# Designing an antibody Fv against a bacterial growth inhibitor

The target is a bacterial growth inhibitor: MPNTIGSKFGDVVLVPFPFTDQTVSKKRPAVVVSSDAYHRDRPDVIVAAITSRIAKTAVSVGDVLIEDWREAGLVKASLIKPVFTTVEQRLILRKLGALQPTDLVALRTAIQQVIG

The starting Fv, numbered sequentially along each chain: VH: EVQLQQSGPELVQPGASVKISCKTSGYILTIGRMHWVKQSHGKSLEWIGGISTILGIPSYKQSFKDKATLTVDKSSSTAYMELNSLTSEDSAVYYCATNNFLYWGQGTLVTVSA VL: DILLTQSPAILSVSPGERVSFSCRASQSISDLLHWFQQRINGSPRLLIEYASDLASGIPSRFSGSGSGTDFTLTINSVESEDIADYYCQQSYSDLYTFGSGTKLEIK

Predicted complex (target, then binder):
């Protein structure tokens, strides 16, 4: 099966935060950064955090200002932070959309600059 | 941190063209879209258009489609705005700004003399 | 186009006074309204994003409120460095617009 909820690079998903507390969690947007090969062999995904609080810190290496955030399913202008977390796929609450081509290129480059 | 450095003031004759540069420093890949804004003396800020710094695809406010041309040069991390067929109505300070207008250039004064 | 109407055009106050700036949108824009300061000979500086979220490095005497069509920027105790023009800006539409501006003067 080619698609499951939130299992493709560049998918914009809603995840619970914090992940370790079972009681009450806030929902936060994130982008899938793990590869298709990773998803074929594992029941989880690796995600990068998304924040709408763009003006809270200086933008730096590894940050991605999302150009086409409306088309990606986000309701506010948003930034991808190089904060990576492994999440079981069953914890993904829903898919909001997917990054558009401009932002996909930016994300791939930012990952290479941060991870190597 | 992101810094935007614009080219210096321009004094030009009516009918001429001018090309304003906006050089980014700090990093290229995360700027996203570069926007351009006009501010005539004693008037508010007016969005002209924006350009994807990654794909080089511009978008314009309708009133500026025939006035402004936006380009980027990725190798020099520089965005450009060319204004054509200048009239006194085009005399203003022009700003470049990053996506969400988070970082701004210092402004470029364009004066169209009679 | 979404019109942003700021009032008044000029505010003239004494140091230490509380002042409020009004911005009214021609249609509902949710909380997608942002405030900028522009000092004489300066570039615009982001003060508040999303109606009420104070930007990093902005003094806590600045605050914002509102949603829908009516928005307010407040300085709870004006200082001489606050002499500037103030603009609202909406990001609800990708045809971005700025308000008409309010000039703050200090007596």
């Amino acid at each position: 099966m080619p698609n499951t909820i939130g299992s493709k690079f560049g998918d914009v998903v809603l995840v619970p935060f914090p992940f370790t507390d079972q009681t009450v969690s806030k929902k936060r947007p994130a982008v899938v950064v793990s590869s298709d090969a990773y998803h074929r062999d594992r029941p989880d995904v690796i995600v990068a955090a998304i924040t709408s609080r763009i003006a809270k810190t200086a933008v730096s290496v590894g940050d991605v200002l999302i150009e086409d955030w409306r088309e990606a399913g986000l309701v506010k202008a948003s930034l991808i932070k190089p904060v990576f977390t492994t999440v079981e796929q069953r914890l993904i609450l829903r898919k909001l959309g997917a990054l558009q081509p401009t932002d996909l290129v930016a994300l791939r480059t930012a990952i290479q600059q941060v991870i190597g | 941190e992101v810094q935007l450095q614009q080219s210096g003031p321009e004094l030009v004759q009516p009918g001429a063209s001018v090309k304003i540069s906006c050089k980014t420093s700090g990093y290229i890949l995360t700027i996203g879209r570069m926007h351009w804004v006009k501010q005539s003396h004693g008037k508010s800020l007016e969005w002209i258009g924006g350009i994807s710094t990654i794909l080089g695809i511009p978008s314009y406010k309708q009133s500026f489609k025939d006035k402004a041309t936006l380009t980027v040069d990725k190798s020099s991390s520089t965005a450009y705005m060319e204004l054509n067929s200048l009239t006194s109505e085009d005399s203003a300070v022009y700003y470049c700004a990053t996506n969400n207008f988070l970082y701004w250039g210092q402004g470029t004064l364009v004066t169209v003399s009679a | 186009d979404i019109l942003l109407t700021q009032s008044p055009a000029i505010l003239s106050v004494s140091p230490g006074e509380r002042v409020s700036f009004s911005c009214r949108a021609s249609q509902s824009i949710s909380d997608l309204l942002h405030w900028f300061q522009q000092r004489i000979n300066g570039s615009p500086r982001l003060l508040i994003e999303y109606a009420s979220d104070l930007a990093s490095g902005i003094p806590s005497r600045f605050s914002g409120s509102g949603s829908g069509t009516d928005f307010t920027l407040t300085i709870n105790s004006v200082e001489s460095e606050d002499i500037a023009d103030y603009y609202c800006q909406q990001s609800y539409s990708d045809l971005y617009t700025f308000g008409s501006g309010t000039k703050l003067e200090i007596k």

Every structure here is a model, and every verdict on binding is a prediction computed from the modelled interface rather than measured.

## 1. Heavy-chain p.Leu29Phe

Upon heavy-chain p.Leu29Phe, the complex is predicted to form more readily. The starting Fv has no reliable placement on the target, whereas the mutant settles with Phe29, in CDR-H1, against target Thr109 and Ala110. The larger aromatic side chain plausibly gives the loop a foothold on these small residues. The substitution is carried forward.

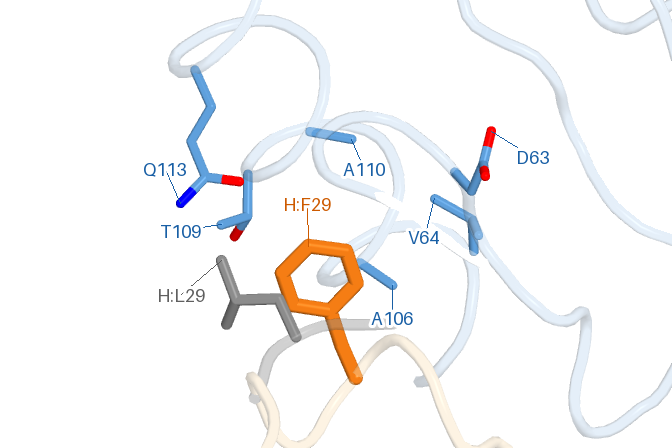
Heavy-chain p.Leu29Phe near target Thr109 and Ala110, with the old side chain gray, the new one orange and target residues blue. Only one of the repeated predictions is pictured each time, with dashes for its possible hydrogen bonds; the text counts only contacts that most of the models share.

## 2. Light-chain p.Asp31Trp

With light-chain p.Asp31Trp, the modelled complex seems far more loosely bound than the best design so far. Asp31, in CDR-L1, forms a salt bridge with target Lys76, and with tryptophan there the Fv can no longer be placed convincingly. A bulky, neutral ring is presumably a poor replacement for the lysine's charge partner. Asp31 stays.

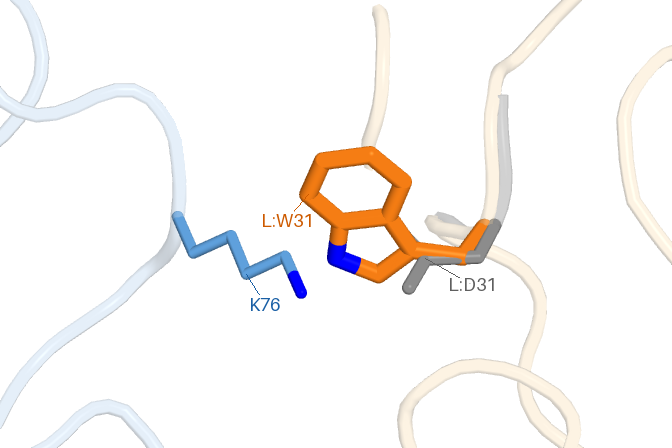
Light-chain p.Asp31Trp beside target Lys76, with the mutant laid onto the earlier pose.

## 3. Heavy-chain p.Ser52Asp + p.Ile54His

The heavy-chain p.Ser52Asp + p.Ile54His mutant is predicted to bind much less strongly. In CDR-H2, Ser52 hydrogen-bonds to target Glu67 and Ile54 rests against target Thr102, but the mutant has no dependable binding mode. Aspartate may repel the glutamate, and histidine may spoil a nonpolar contact. Either could be responsible, and both are dropped.

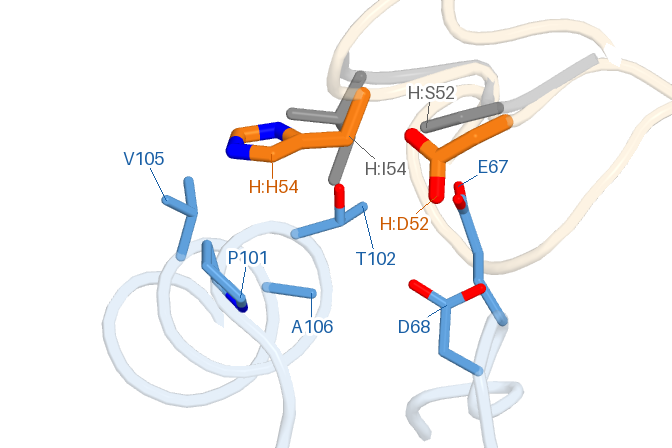
Heavy-chain p.Ser52Asp + p.Ile54His laid onto the earlier pose, near target Glu67, Asp68 and Thr102.

## 4. Light-chain p.Asp94Trp + p.Tyr96Asp

For light-chain p.Asp94Trp + p.Tyr96Asp, we'd expect binding to be far weaker than that of the best design so far. Both original CDR-L3 residues only graze target Arg70, yet changing them leaves the placement of the Fv uncertain. Such light contacts do not explain so large a loss, though the loop's own shape may suffer. Neither substitution is kept.

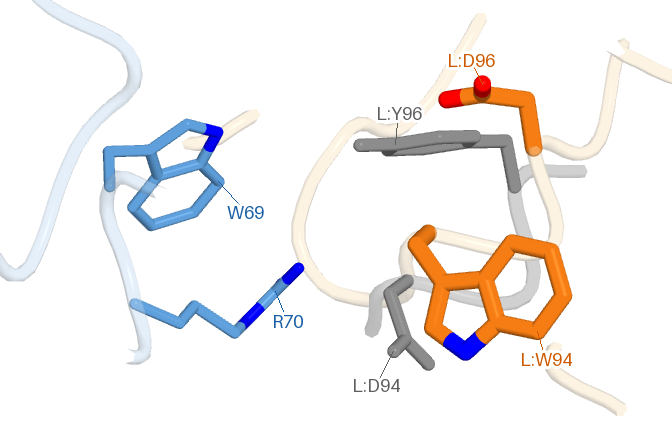
Light-chain p.Asp94Trp + p.Tyr96Asp near target Trp69 and Arg70.

## 5. Heavy-chain p.Asn99Gly

With heavy-chain p.Asn99Gly, the Fv may well bind much more avidly, according to the model. Asn99, in CDR-H3, hydrogen-bonds to the backbone of target Ile66, while glycine merely brushes target Ile54 and Leu65.

The gains lie in CDR-H1. Heavy-chain Tyr27 now meets target Ser60, and heavy-chain Ile31 packs against target Val59 and makes a backbone-to-backbone hydrogen bond with target Leu65. In exchange, heavy-chain Phe29, Ser52 and Ile54 let go of target Thr109, Glu67 and Thr102, respectively. Removing the side chain seems to let the heavy chain reseat itself more favorably. This becomes the best design so far.

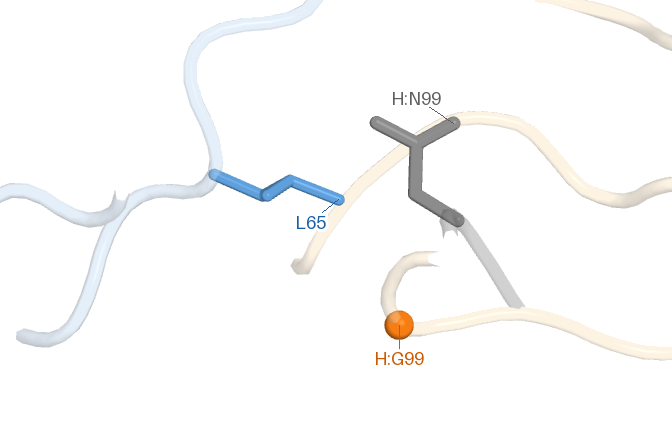
Heavy-chain p.Asn99Gly near target Leu65, with the old binder laid onto the new pose.

## 6. Light-chain p.Tyr50Glu

Computationally, the Fv carrying light-chain p.Tyr50Glu binds less well than the best design so far. Tyr50, in CDR-L2, lies against target Ser52 and Lys76 and hydrogen-bonds to the backbone of target Ala77. Glutamate gains a salt bridge to the lysine but gives up the serine and alanine contacts. Light-chain Glu49 also loses its packing on target Arg53 and Ile54, and light-chain Asp94 its salt bridge to target Arg70. The new charge pair apparently cannot repay what the phenol ring provides, so Tyr50 remains.

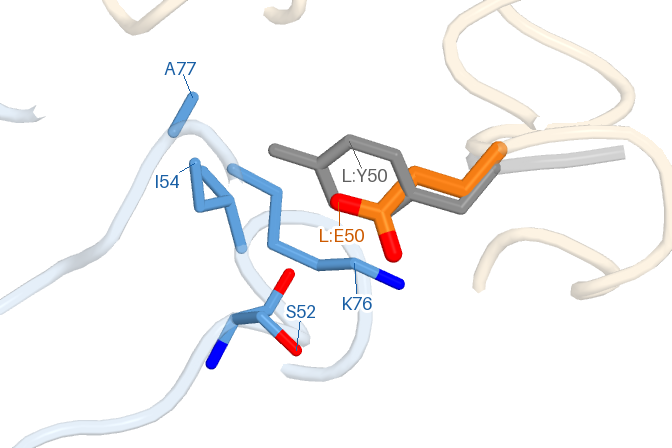
Light-chain p.Tyr50Glu among target Ser52, Ile54, Lys76 and Ala77.

## 7. Heavy-chain p.Gly99Gln

Upon heavy-chain p.Gly99Gln, the complex is predicted to form less readily. Where glycine hardly reaches the target, glutamine packs against target Leu65 and restores the hydrogen bond to the target Ile66 backbone. The earlier CDR-H2 contacts return, but heavy-chain Ile31 loses its hold on target Val59 and the Leu65 backbone, and heavy-chain Arg33 its backbone hydrogen bond to target Glu67. Both amides tried here thus seem to make a local bond at the expense of CDR-H1. Gly99 is retained.

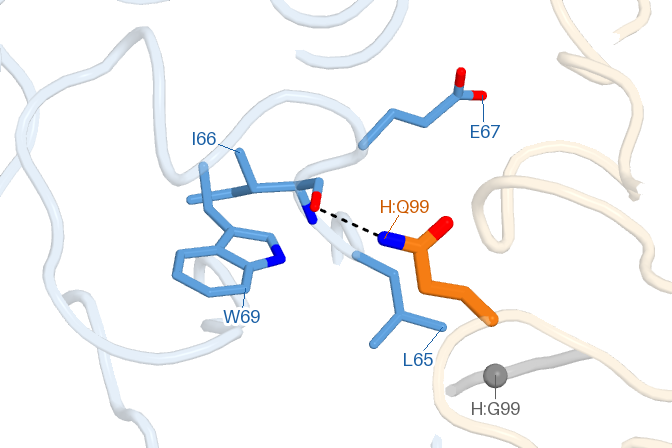
Heavy-chain p.Gly99Gln beside target Leu65, Ile66 and Glu67.

## 8. Heavy-chain p.Leu55Pro + light-chain p.Ala55Thr

With heavy-chain p.Leu55Pro + light-chain p.Ala55Thr, the modelled complex seems more loosely bound. The CDR-H2 proline keeps leucine's contact with target Thr102, and the CDR-L2 threonine firms up a marginal contact with target Ala55. However, heavy-chain Ile54 shifts from target Ala106 to Thr109, and light-chain Glu49 stops packing against target Arg53 and Ile54. Either substitution could be disturbing its neighbors, and both are set aside.

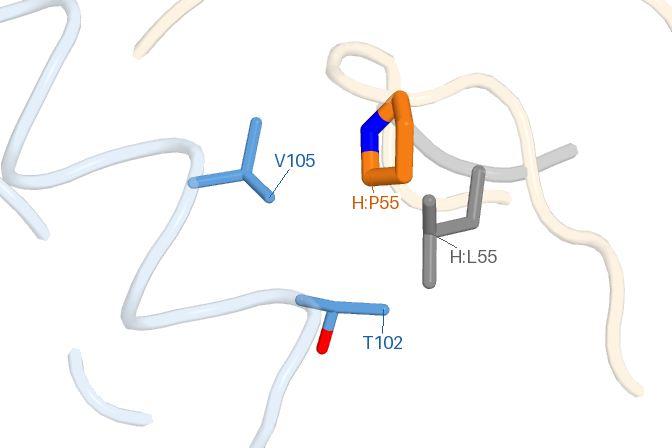
Heavy-chain p.Leu55Pro near target Thr102 and Val105.

## 9. Light-chain p.Asp94Lys

The light-chain p.Asp94Lys mutant probably binds more strongly, going by the prediction. At this stage Asp94 forms a salt bridge with target Arg70. Lysine instead lies along target Asp68 and pairs with both Asp68 and Glu71. Heavy-chain Leu55 also gains target Val105, while light-chain Glu49 loses packing on target Arg53. Since acids flank target Arg70, a long, positive side chain likely suits this patch better than a negative one. Lys94 is carried forward.

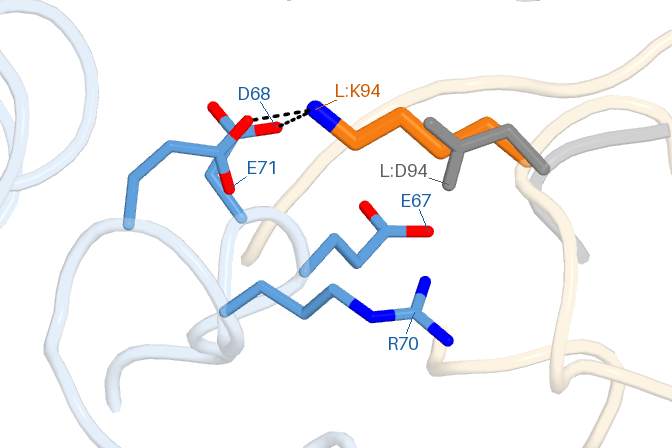
Light-chain p.Asp94Lys near target Asp68, Arg70 and Glu71.

## 10. Heavy-chain p.Leu102Tyr + light-chain p.Tyr92Gln

For heavy-chain p.Leu102Tyr + light-chain p.Tyr92Gln, we'd expect much weaker binding than for the best design so far. Position 102 in CDR-H3 still touches target Ala55, and the backbone of position 92 in CDR-L3 still hydrogen-bonds to target Arg70. The losses are remote: heavy-chain Ile28 leaves target Val59, and heavy-chain Arg33 loses its salt bridge to target Asp68. The Fv may be shifting as a whole, but the cause cannot be assigned to either substitution. Both are discarded.

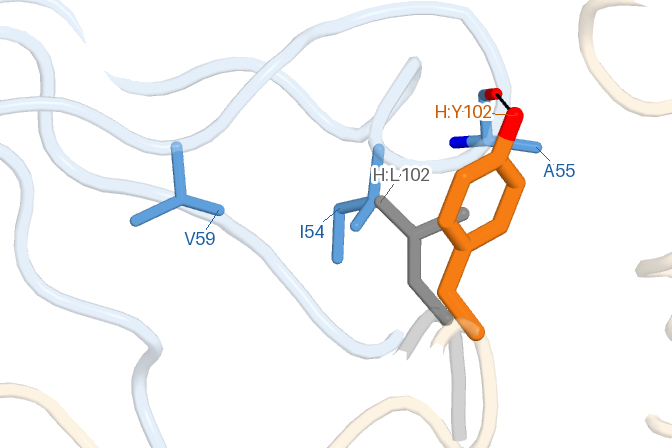
Heavy-chain p.Leu102Tyr near target Ile54, Ala55 and Val59.

## 11. Heavy-chain p.Thr30Ile

With heavy-chain p.Thr30Ile, the Fv may well bind just as before, the prediction being essentially unchanged. Thr30, in CDR-H1, only skims target Ala106, whereas isoleucine packs against target Thr109. The added contact seems too peripheral to matter, and Thr30 stays.

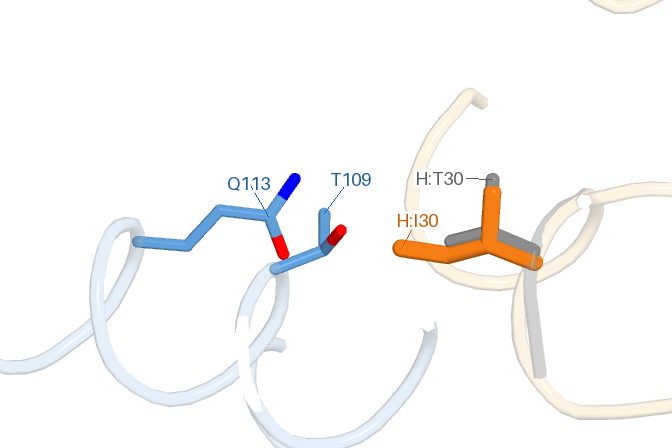
Heavy-chain p.Thr30Ile near target Thr109 and Gln113.

## 12. Light-chain p.Tyr92His

Computationally, the Fv carrying light-chain p.Tyr92His binds comparably to the best design so far. Histidine preserves the backbone hydrogen bond to target Arg70 and adds further hydrogen bonding to that residue, while heavy-chain Leu55 slips off target Val105. The backbone bond persists with tyrosine, glutamine and histidine alike, and the extra polar contact brings no evident net benefit. Tyr92 is kept.

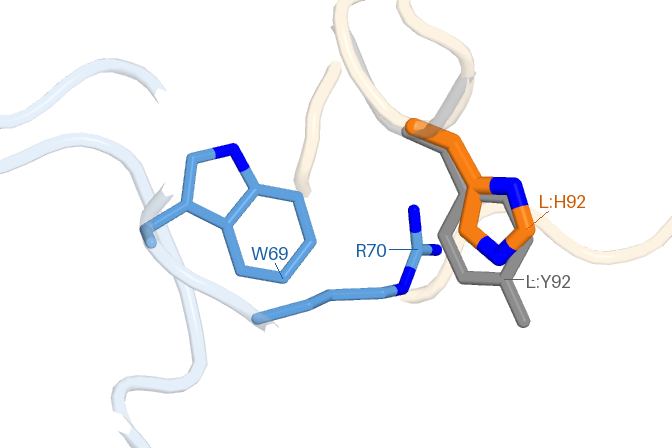
Light-chain p.Tyr92His beside target Trp69 and Arg70.

## 13. Heavy-chain p.Ile31Val

Upon heavy-chain p.Ile31Val, the complex is predicted to form less readily. Ile31 nestles among target Val59, Val64, Leu65 and Leu79, and its backbone hydrogen-bonds to that of Leu65. Valine, a single carbon smaller, retains only the packing on Leu65. Heavy-chain Tyr27 picks up target Val59, but heavy-chain Arg33 loses its salt bridge to target Asp68. This hydrophobic cluster appears to need isoleucine's full reach, so Ile31 remains.

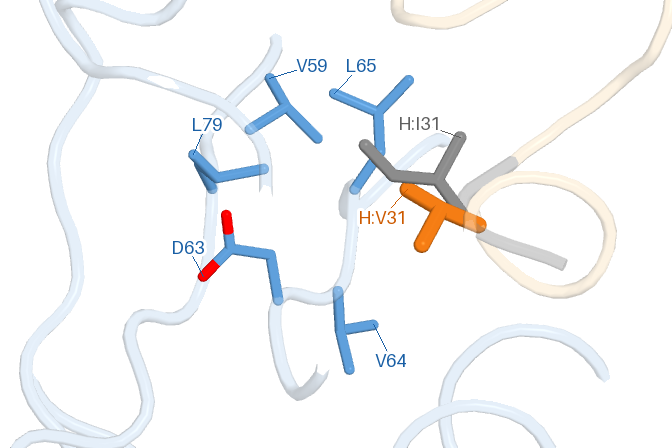
Heavy-chain p.Ile31Val among target Val59, Val64, Leu65 and Leu79.

## 14. Light-chain p.Tyr50Leu

With light-chain p.Tyr50Leu, the modelled complex seems more loosely bound. Leucine keeps tyrosine's packing on target Ser52 and Lys76 but has no hydroxyl to offer the target Ala77 backbone. Light-chain Glu49 regains packing on target Arg53, and heavy-chain Leu55 loses target Val105. Glutamate and leucine both forfeit the Ala77 bond, which suggests that this site rewards a ring ending in a hydrogen-bonding group. Tyr50 stays.

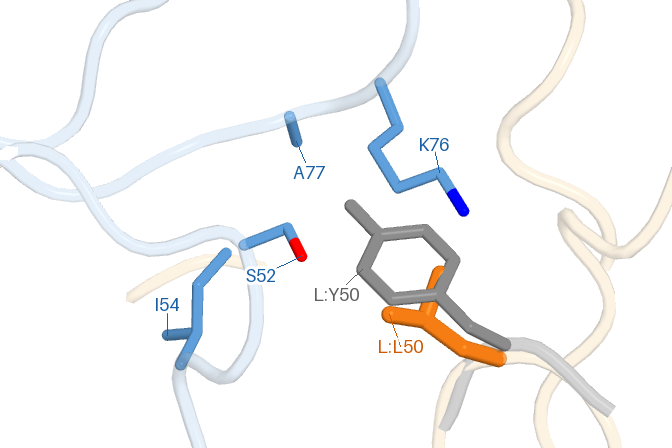
Light-chain p.Tyr50Leu near target Ser52, Lys76 and Ala77.

## 15. Light-chain p.Leu54Gly

The light-chain p.Leu54Gly mutant is predicted to bind about as strongly as the best design so far. Leu54, in CDR-L2, scarcely meets target Lys56, while glycine makes a backbone hydrogen bond to it. Heavy-chain Leu55 again loses target Val105. The leucine side chain seems to contribute little, but removing it gains nothing overall, and the substitution is not adopted.

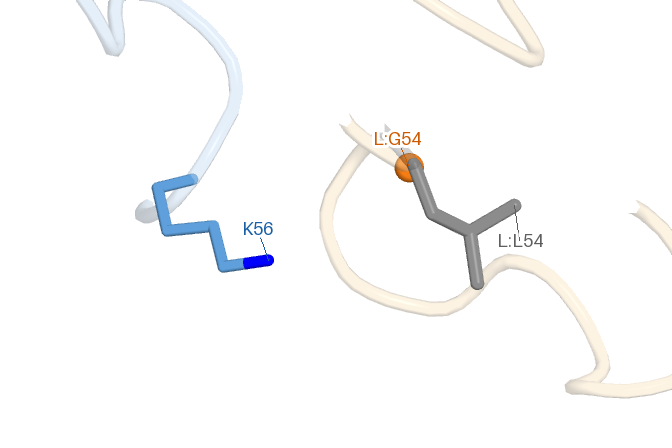
Light-chain p.Leu54Gly beside target Lys56.

## 16. Heavy-chain p.Asn100Ala + light-chain p.Ser91Asp

For heavy-chain p.Asn100Ala + light-chain p.Ser91Asp, we'd expect binding to be stronger than that of the best design so far. Asn100, in CDR-H3, packs against target Ile54 and Leu65. Alanine keeps the Ile54 contact and gains a backbone hydrogen bond to target Glu67. In CDR-L3, Ser91 grazes target Trp69, and aspartate does little more, also brushing target Ala77. Light-chain Glu49 recovers packing on target Arg53, while heavy-chain Arg33 loses packing on target Glu67.

A small nonpolar residue may suit the surface around target Ile54, but neither substitution is tested alone, so the credit belongs to the pair. Both are carried forward.

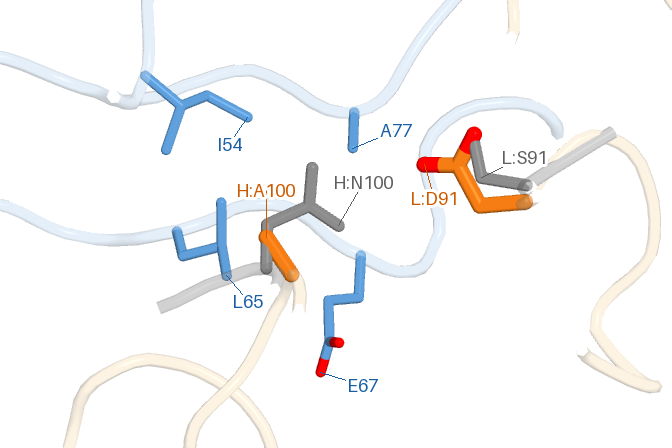
Heavy-chain p.Asn100Ala + light-chain p.Ser91Asp near target Ile54, Leu65, Glu67 and Ala77.

## 17. Heavy-chain p.Leu102Arg

With heavy-chain p.Leu102Arg, the Fv may well bind far less avidly, judging from the model. Leu102 covers target Ile54 and Ala55, whereas arginine keeps only Ile54. Heavy-chain Ile31, His35 and Ala100 lose contacts with target Leu65, Glu67 and Ile54, respectively. New backbone hydrogen bonds from light-chain Leu54 and Asp91 to target Lys56 and Arg70 do not compensate. A long, charged side chain probably fits this nonpolar spot badly. The earlier tyrosine mutant is consistent with a limit on size, although it carries a second substitution. Leu102 stays.

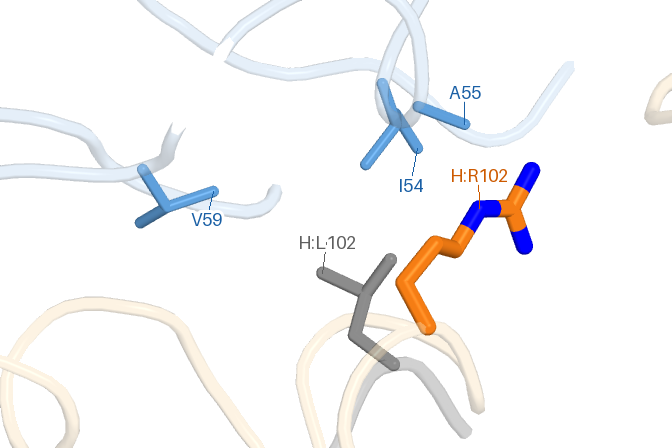
Heavy-chain p.Leu102Arg near target Ile54, Ala55 and Val59.

## The resulting design

The best design overall is mutant 16, which combines heavy-chain p.Leu29Phe + p.Asn99Gly + p.Asn100Ala with light-chain p.Ser91Asp + p.Asp94Lys. It is predicted to bind far better than the starting Fv, and its interface is modelled with confidence.

Its sequence is: VH: EVQLQQSGPELVQPGASVKISCKTSGYIFTIGRMHWVKQSHGKSLEWIGGISTILGIPSYKQSFKDKATLTVDKSSSTAYMELNSLTSEDSAVYYCATGAFLYWGQGTLVTVSA VL: DILLTQSPAILSVSPGERVSFSCRASQSISDLLHWFQQRINGSPRLLIEYASDLASGIPSRFSGSGSGTDFTLTINSVESEDIADYYCQQDYSKLYTFGSGTKLEIK

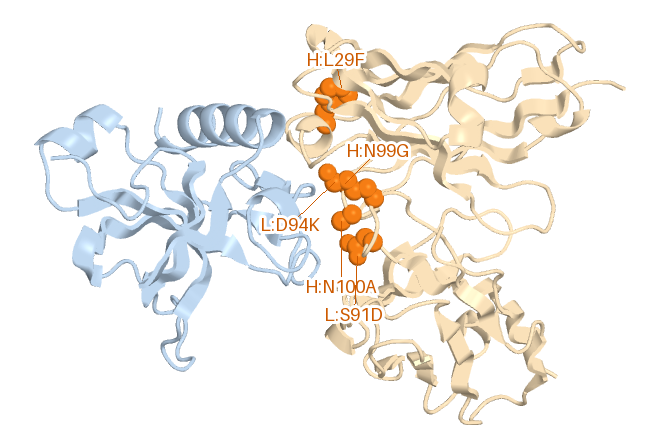
The whole final complex, with the target pale blue, the binder pale orange and the side chains that differ from the start as orange spheres.

## What this target wants

The predictions favor well-fitted aliphatic side chains on the target's hydrophobic surface: heavy-chain Ile31 against target Val59 and Leu65, and heavy-chain Leu102 against target Ile54 and Ala55. Between them they favor a compact CDR-H3, with glycine at heavy-chain 99 and, as part of a paired change, alanine at 100. Heavy-chain Tyr27 and Tyr103 hydrogen-bond to the target Val59 backbone, and heavy-chain Ile54 and Leu55 cover the target helix from Pro101 to Ala106. Heavy-chain Phe29 helps establish the first pose but is not among the final contacts.

Around this core, the models favor matched charges. Heavy-chain Arg33 and light-chain Lys94 supply positive charge to the acidic stretch of target Glu67, Asp68 and Glu71. Light-chain Asp31 pairs with target Lys76, and light-chain Glu49 and Asp53 with target Arg53. Light-chain 50 does best as tyrosine, which both packs and reaches the target Ala77 backbone.

The predictions argue against an amide side chain at heavy-chain 99, shortening heavy-chain Ile31, arginine at heavy-chain 102, and trading away the light-chain Asp31 salt bridge or Tyr50 hydrogen bond. They also give little reason to chase extra contacts at heavy-chain 30 or light-chain 54 and 92. A new local contact is worth having only if the rest of the interface stays well seated.